# Shaping a minibinder for a death-on-curing toxin

The target is a type II toxin-antitoxin system toxin of the death-on-curing family, from Methanosarcinaceae, or possibly one domain of it. Its site is mostly helical and mixes hydrophobic and charged side chains.

Target sequence: MDQKPIIHLSIEKVIEIHDLIIELDKISNPDDYLPGIHEMGTLQTLFEWRIQPENDVFQNASVALDSITCRHAFRNGNKRTGFAVAYILLEAEGYIINATEEERLEFLLQIARYEVDVEYIETWLRENTYKRGKFKFLLNWMIKRTKLGAVYLFIGLLMKCLPKKNNSDAEEKEEEITF

The starting binder has 75 residues and meets the site with two helices.

Starting binder: GKTEEEKAYDKIYDYLIEVLEKATKKIRKEILKKLEEAIKEGDPESFEIIDFLLDLLEIIRFFLKILKKEKEERQ

Computed backbone of the complex, before any changes:
């Protein structure tokens, strides 16, 4: 049961990433703690219209970073969430962002200040990534899928041992009549 | 048998839910730890681990949703 939808990026996964980033603020930077979605329409538009299966991954990562960072999907944590989402999209296709901490910070600030457009963001992502070696990428991908598949199968098998709802015949009076 | 068997299955449902919820808590704590490392250090390998843990969390939550729905329907 290796379903691609479990691995795909979704609104729910983006919100989870954001919730975790904000939870980190609660622990590490409590003065900056501000949870919640600012504009759900931003996320809906991103996934319904801007991210497309036919786009290459850099086009999709750039619109995700633009939507989350510039269009304020969340009340706080937009830059960090946008970067994490863009990174995860690229990593899933074997691309690794290779920029210094200073270069990443300046890039994210330019985006948040509306100093750059989506075309610049895409270009920056293309110029500041490298592709993982094909063999190593395939090996890591297979190991990851094997581990996830094993967990899914194990839990699924455990649940097959459970009775389903509406064993009403077993629930009530059969034993009063039979042995 | 009949009522006792159903009580045993109810306990198994409750136990599985408890185990899976504890697993989600542990996975979330690990994600938080790696996220702090990724943000502070800029470590690209930390995001790869975070993505894996997020997928694992989704699988566990899928089963939790099913278990809770079946428990709710028994009540």
């Amino acid at each position: 049961m290796d379903q691609k939808p479990i691995i795909h990026l979704s609104i729910e996964k983006v919100i989870e990433i954001h919730d975790l980033i904000i939870e980190l603020d609660k622990i590490s930077n409590p003065d900056d703690y501000l949870p919640g979605i600012h504009e759900m329409g931003t996320l809906q538009t991103l996934f319904e219209w801007r991210i497309q299966p036919e786009n290459d991954v850099f086009q999709n990562a750039s619109v995700a970073l633009d939507s989350i960072t510039c269009r304020h999907a969340f009340r706080n944590g937009n830059k960090r969430t946008g970067f994490a989402v863009a990174y995860i999209l690229l990593e899933a296709e074997g691309y690794i962002i290779n920029a210094t901490e200073e270069e990443r910070l300046e890039f994210l600030l330019q985006i948040a200040r509306y100093e750059v457009d989506v075309e610049y963001i895409e270009t920056w992502l293309r110029e500041n990534t490298y592709k993982r070696g094909k063999f190593k990428f395939l090996l890591n991908w297979m190991i990851k899928r094997t581990k996830l598949g094993a967990v899914y199968l194990f839990i699924g098998l455990l649940m097959k041992c459970l009775p389903k709802k509406n064993n009403s015949d077993a629930e009530e009076k059969e034993e009063e009549i039979t042995f | 048998g009949k009522t006792e068997e159903e009580k045993a299955y109810d306990k198994i449902y409750d136990y599985l839910i408890e185990v899976l919820e504890k697993a989600t808590k542990k996975i979330r704590k690990e994600i938080l730890k790696k996220l702090e490392e990724a943000i502070k250090e800029g470590d690209p390998e930390s995001f790869e681990i975070i993505d894996f843990l997020l997928d694992l969390l989704e699988i566990i939550r899928f089963f939790l949703k099913i278990l809770k729905k079946e428990k709710e329907e028994r009540q």

All structures and outcomes here come from computer prediction, not from measurement. Each mutant carries swaps in the binder and is compared with the baseline, the best design so far.

## Mutant 1

Does predicted binding get worse or better with L16->F and I39->L?

Result: Better, and both swaps enter the baseline. Binder F16, on the first helix, keeps leucine's contact with target L162. Further along, I39 only grazes target L24 and R80, whereas L39 rests against R80. Leucine's shape may fit better here, though either swap could supply the gain.

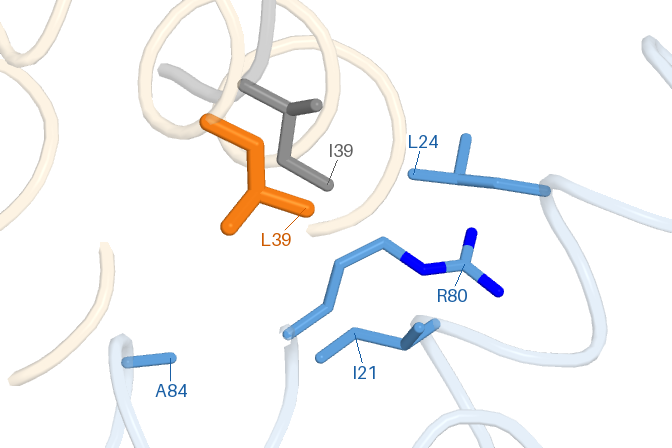
I39->L near target I21, L24, R80 and A84, with the old side chain gray, the new one orange and target residues blue. In every panel, a dashed line is a polar contact in that particular model; the text counts only contacts that most of the models share.

## Mutant 2

Is the mutant with R61->H and L67->A predicted to bind better than the baseline, worse, or the same?

Result: Far worse, so the baseline stays. The binder's second helix loses R61's salt bridge to target E16 and L67's contact with target M159. Histidine is shorter and mostly uncharged, and alanine has little reach, which probably explains why neither holds a contact.

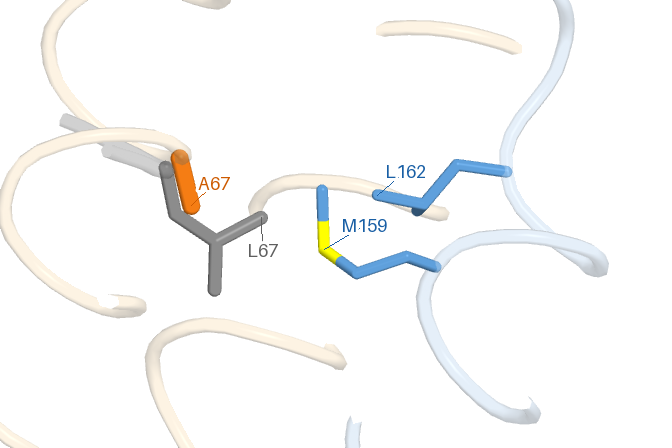
L67->A beside target M159 and L162.

## Mutant 3

Does the mutant with K40->R, F47->K and D55->V outperform the baseline in predicted binding?

Result: No, it underperforms badly and is dropped, with no reliable placement on the target. In the baseline, binder K40's backbone hydrogen-bonds to target R104, F47 covers target F83, A84 and Y87, and D55 pairs with target K13 and K144. Putting charge on a hydrophobic patch and removing an acid from between lysines are both plausible costs.

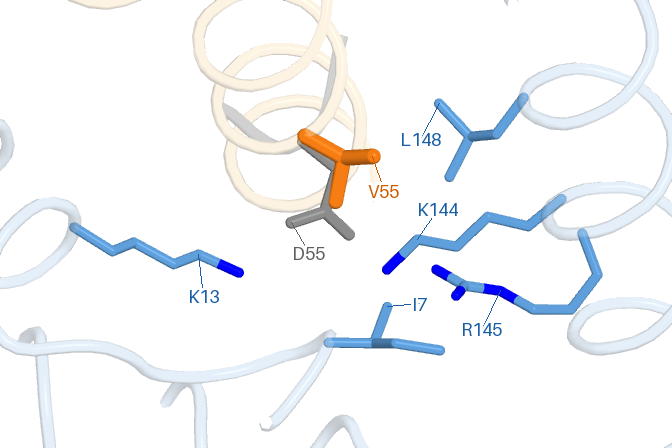
D55->V laid onto the baseline pose, near target K13, K144 and L148.

## Mutant 4

Are L32->K and E70->R a predicted upgrade or downgrade?

Result: An upgrade, and both are kept. Binder L32 lies against target L20, E23 and L24. Lysine gives up L20 but adds a salt bridge to E23, so its carbon chain and charged tip seem to suit this mixed surface. Binder position 70 trades a salt bridge with target K164 for a hydrogen bond to target M159's backbone. The pair gains even though binder D51 loses its bridge to target K13.

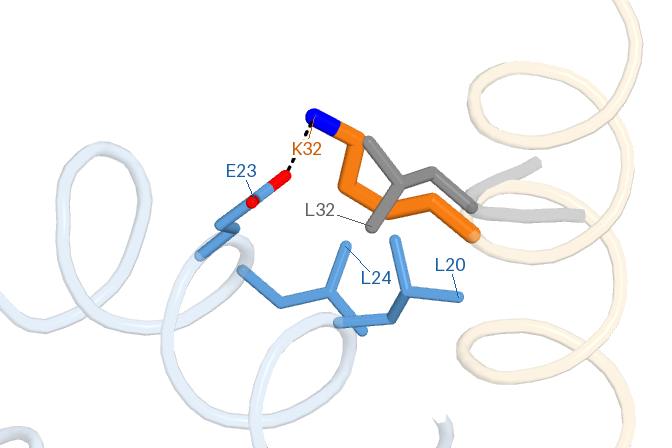
L32->K beside target L20, E23 and L24.

## Mutant 5

Would L39->K, I50->V and R61->Y change predicted binding?

Result: Yes, it is far weaker, with no dependable pose, and the baseline stands. Binder L39 touches target I21 and R80, where lysine would bring like charges together. Tyrosine cannot replace binder R61's salt bridge to target E16. Binder I50 only brushes target I88, so that swap seems the least likely cause.

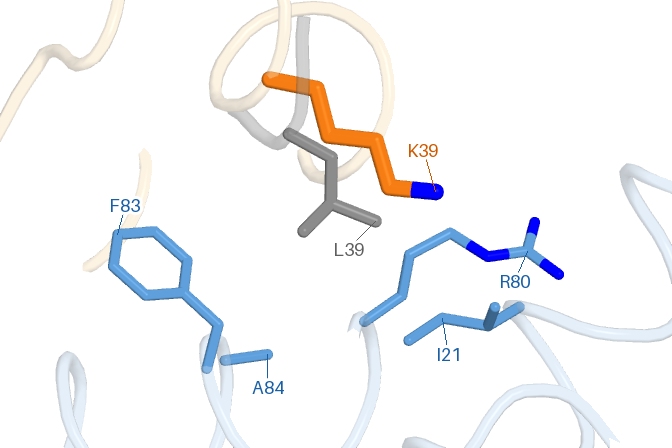
L39->K laid onto the baseline pose, near target I21, R80, F83 and A84.

## Mutant 6

With A38->G, F47->Y and F52->Y, does predicted binding get worse or better?

Result: Better, and all three carry forward. Binder Y47 keeps target A84 and Y87 while exchanging F83 for I88. Binder Y52 retains target K144, K147 and L148. Position 38 makes no lasting contact either way, but nearby binder L35 now reaches target I17. Tyrosine preserves the rings and may suit these partly polar surroundings, though no swap is tested alone.

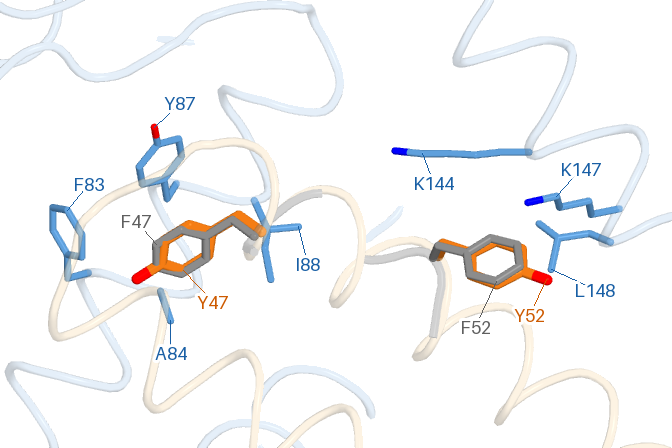
F47->Y and F52->Y with target F83, A84, Y87, I88, K144, K147 and L148.

## Mutant 7

Is the mutant with Y13->M and I31->V predicted to be better, worse, or the same?

Result: Worse, so neither swap stays. Binder Y13 sits against target L162 and P163 and hydrogen-bonds to P163's backbone. Methionine, lacking both ring and hydroxyl, keeps none of this, the likelier cause of the drop. Binder V31 still meets target L20, while binder Y47 loses target I88.

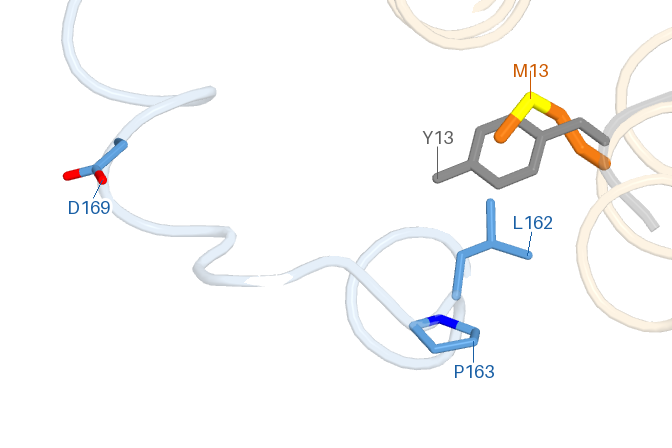
Y13->M near target L162, P163 and D169.

## Mutant 8

Do L35->V and E73->N outperform the baseline in predicted binding?

Result: No, they underperform and are set aside. Binder L35 spans target I17, L20 and I21, but the shorter valine reaches only I21. That loss seems to outweigh removing binder E73's like charge near target D169 and a new contact between binder F62 and target E175.

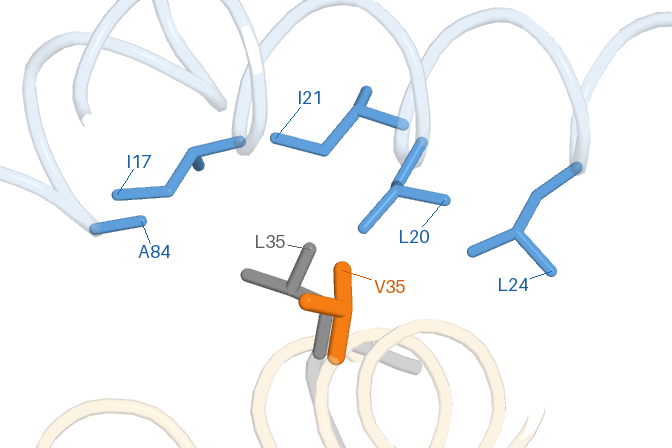
L35->V among target I17, L20, I21 and L24.

## Mutant 9

Are I59->V and E73->I a predicted upgrade or downgrade?

Result: Neither; this is a sideways move, and the baseline is unchanged. Binder V59 keeps target Y152 but loses L148. Binder I73 removes the like charge near target D169 without forming a contact. Elsewhere, binder R70 approaches the like-charged target K164, and binder Y47 loses target I88. These changes may be minor or may cancel.

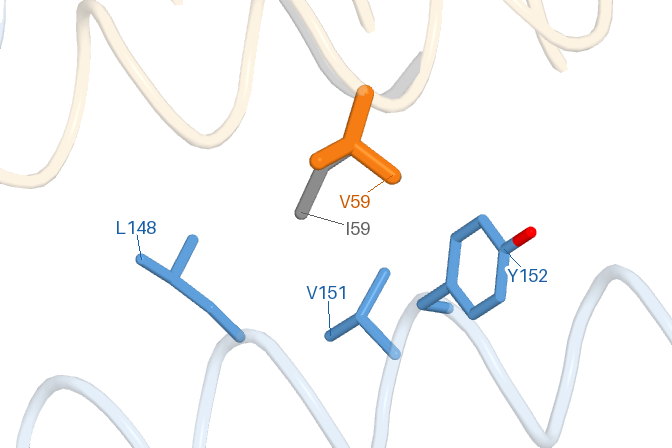
I59->V beside target L148, V151 and Y152.

## Mutant 10

Would E36->P and Y47->R alter predicted binding?

Result: Yes, it is much weaker, the pose becomes uncertain, and both are dropped. Binder E36 touches target L24 from the first helix, which proline could distort. Arginine replaces the binder ring covering target A84, Y87 and I88 with a charge. Either could be responsible.

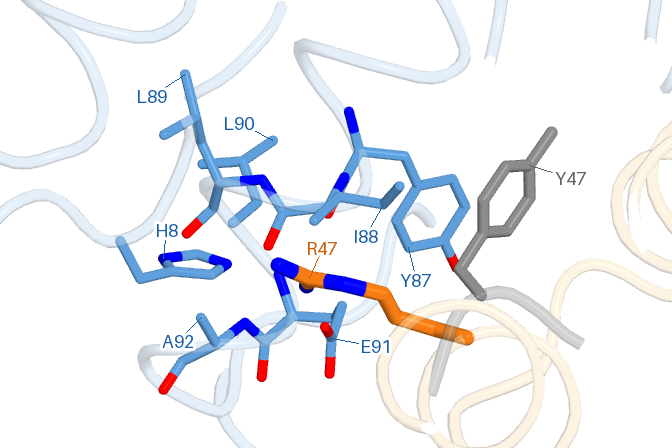
Y47->R laid onto the baseline pose, near target Y87, I88 and E91.

## Mutant 11

Does predicted binding get worse or better with I31->E, L35->A and Y47->H?

Result: Far worse, with no trustworthy pose, so the baseline holds. Glutamate puts an acid where binder I31 meets target L20. Alanine shortens the binder side chain spanning target I17, L20 and I21, and histidine offers target A84, Y87 and I88 a smaller, more polar ring. Each probably erodes hydrophobic contact.

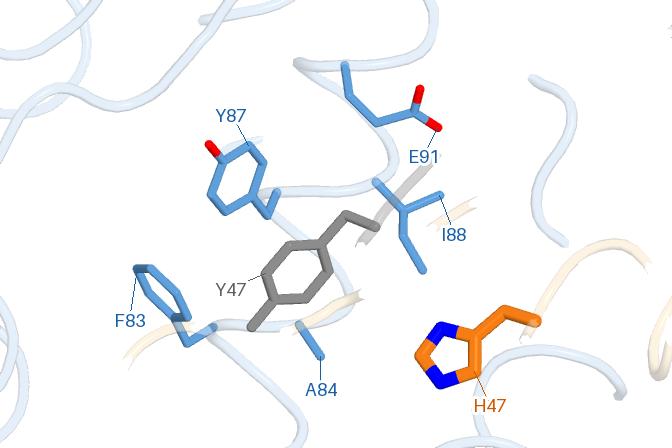
Y47->H laid onto the baseline pose, near target F83, A84, Y87 and I88.

## Mutant 12

Are L20->F, E48->D and R70->F predicted to be better, worse, or the same?

Result: Far worse, and none is kept. Binder position 20 goes from grazing target I155 to contacting F154 and L158. Binder D48 keeps the salt bridge to target R132 and the like charge near E91, while F70 loses arginine's light contacts. The binder shifts, gaining contacts with target C161 and R104, but its Y9 loses target P163 and its Y13 loses L162 and the backbone hydrogen bond. The bulkier F20 may be displacing the first helix.

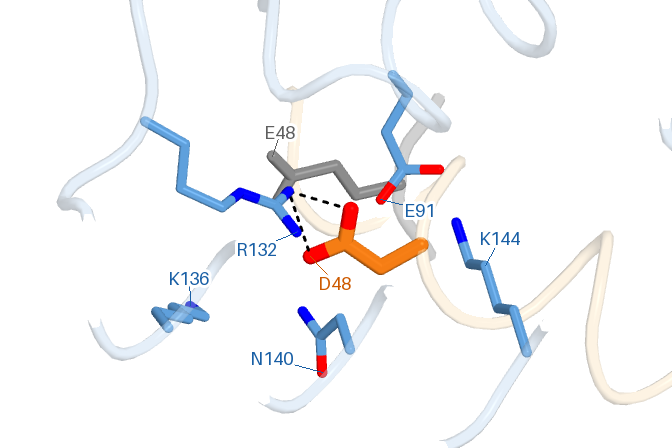
E48->D near target E91, R132 and K144.

## Mutant 13

Does the mutant with L35->P and R70->K outperform the baseline in predicted binding?

Result: No, it falls far short, has no credible pose, and is discarded. Proline removes binder L35's reach across target I17, L20 and I21 and may kink the helix. The other swap looks milder, since it preserves charge and binder R70 only skims target M159, K164 and D169.

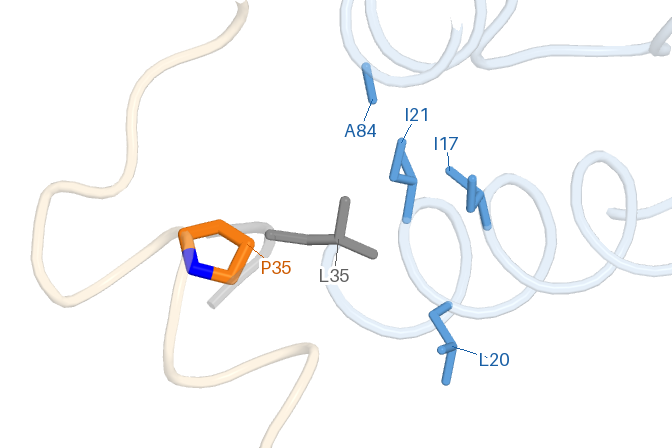
L35->P laid onto the baseline pose, near target I17, L20 and I21.

## Mutant 14

Are I31->N and F62->V a predicted upgrade or downgrade?

Result: A large downgrade, with no reliable placement, so the baseline remains. Polar asparagine replaces binder I31 against target L20, and valine removes the binder ring touching target Y152 and E176. Both helices probably lose hydrophobic contact, but their shares cannot be separated.

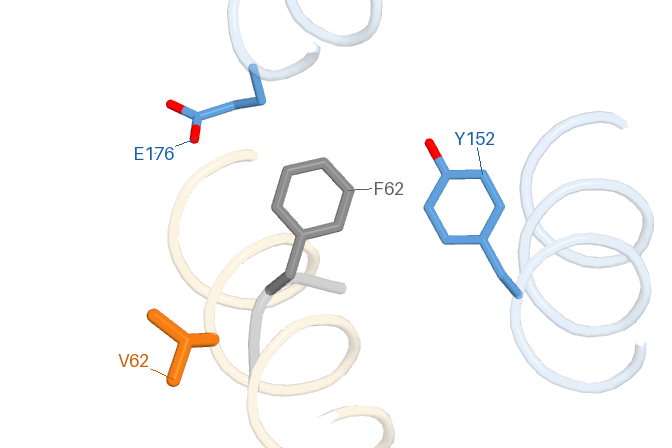
F62->V laid onto the baseline pose, beside target Y152 and E176.

## Mutant 15

Would L35->P and P44->E leave predicted binding any different?

Result: Yes, far weaker, with the pose again unresolved, and neither is adopted. Proline again replaces binder L35 over target I17, L20 and I21, while glutamate puts a charge where binder P44 meets target I96. Every mutant replacing L35 fares worse, suggesting that it matters, although each carries other swaps.

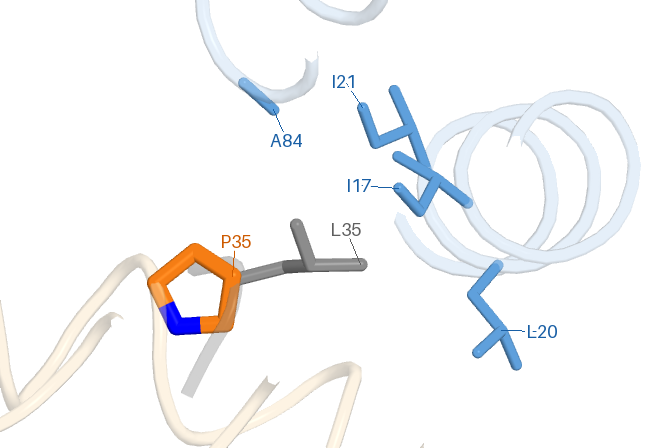
L35->P laid onto the baseline pose, with target I17, L20, I21 and A84.

## The resulting design

Mutant 6 is the best overall, carrying L16->F, L32->K, A38->G, I39->L, F47->Y, F52->Y and E70->R. It is predicted to bind far better than the starting binder, with a confidently modelled interface.

Final binder: GKTEEEKAYDKIYDYFIEVLEKATKKIRKEIKKKLEEGLKEGDPESYEIIDYLLDLLEIIRFFLKILKKRKEERQ

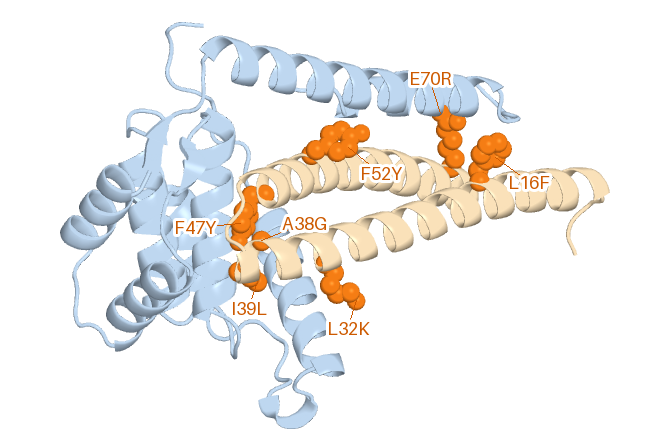
The final complex, with the target pale blue, the binder pale orange and side chains that differ from the start as orange spheres.

## What this target wants

On the binder's first helix, the predictions favor hydrophobic side chains at 31, 35 and 39, especially leucine at 35, facing target I17, L20 and I21. They also favor tyrosine at 13 against target L162 and P163. On the second helix, they favor large aromatics at 47, over target A84, Y87 and I88, and at 52, beside target L148. Binder F62, F63 and L67 supply hydrophobic cover from target Y152 to M159, though F63 is never varied.

Around these contacts, the favored design matches charges: binder K32 with target E23, binder R61 with target E16, and binder D55 with target K13.

The predictions argue against prolines within the first helix, charged or polar replacements at 31, 39 and 47, shorter side chains at 35, and possibly extra bulk at binder position 20. Because the swaps always come in groups, each single-position preference remains an inference.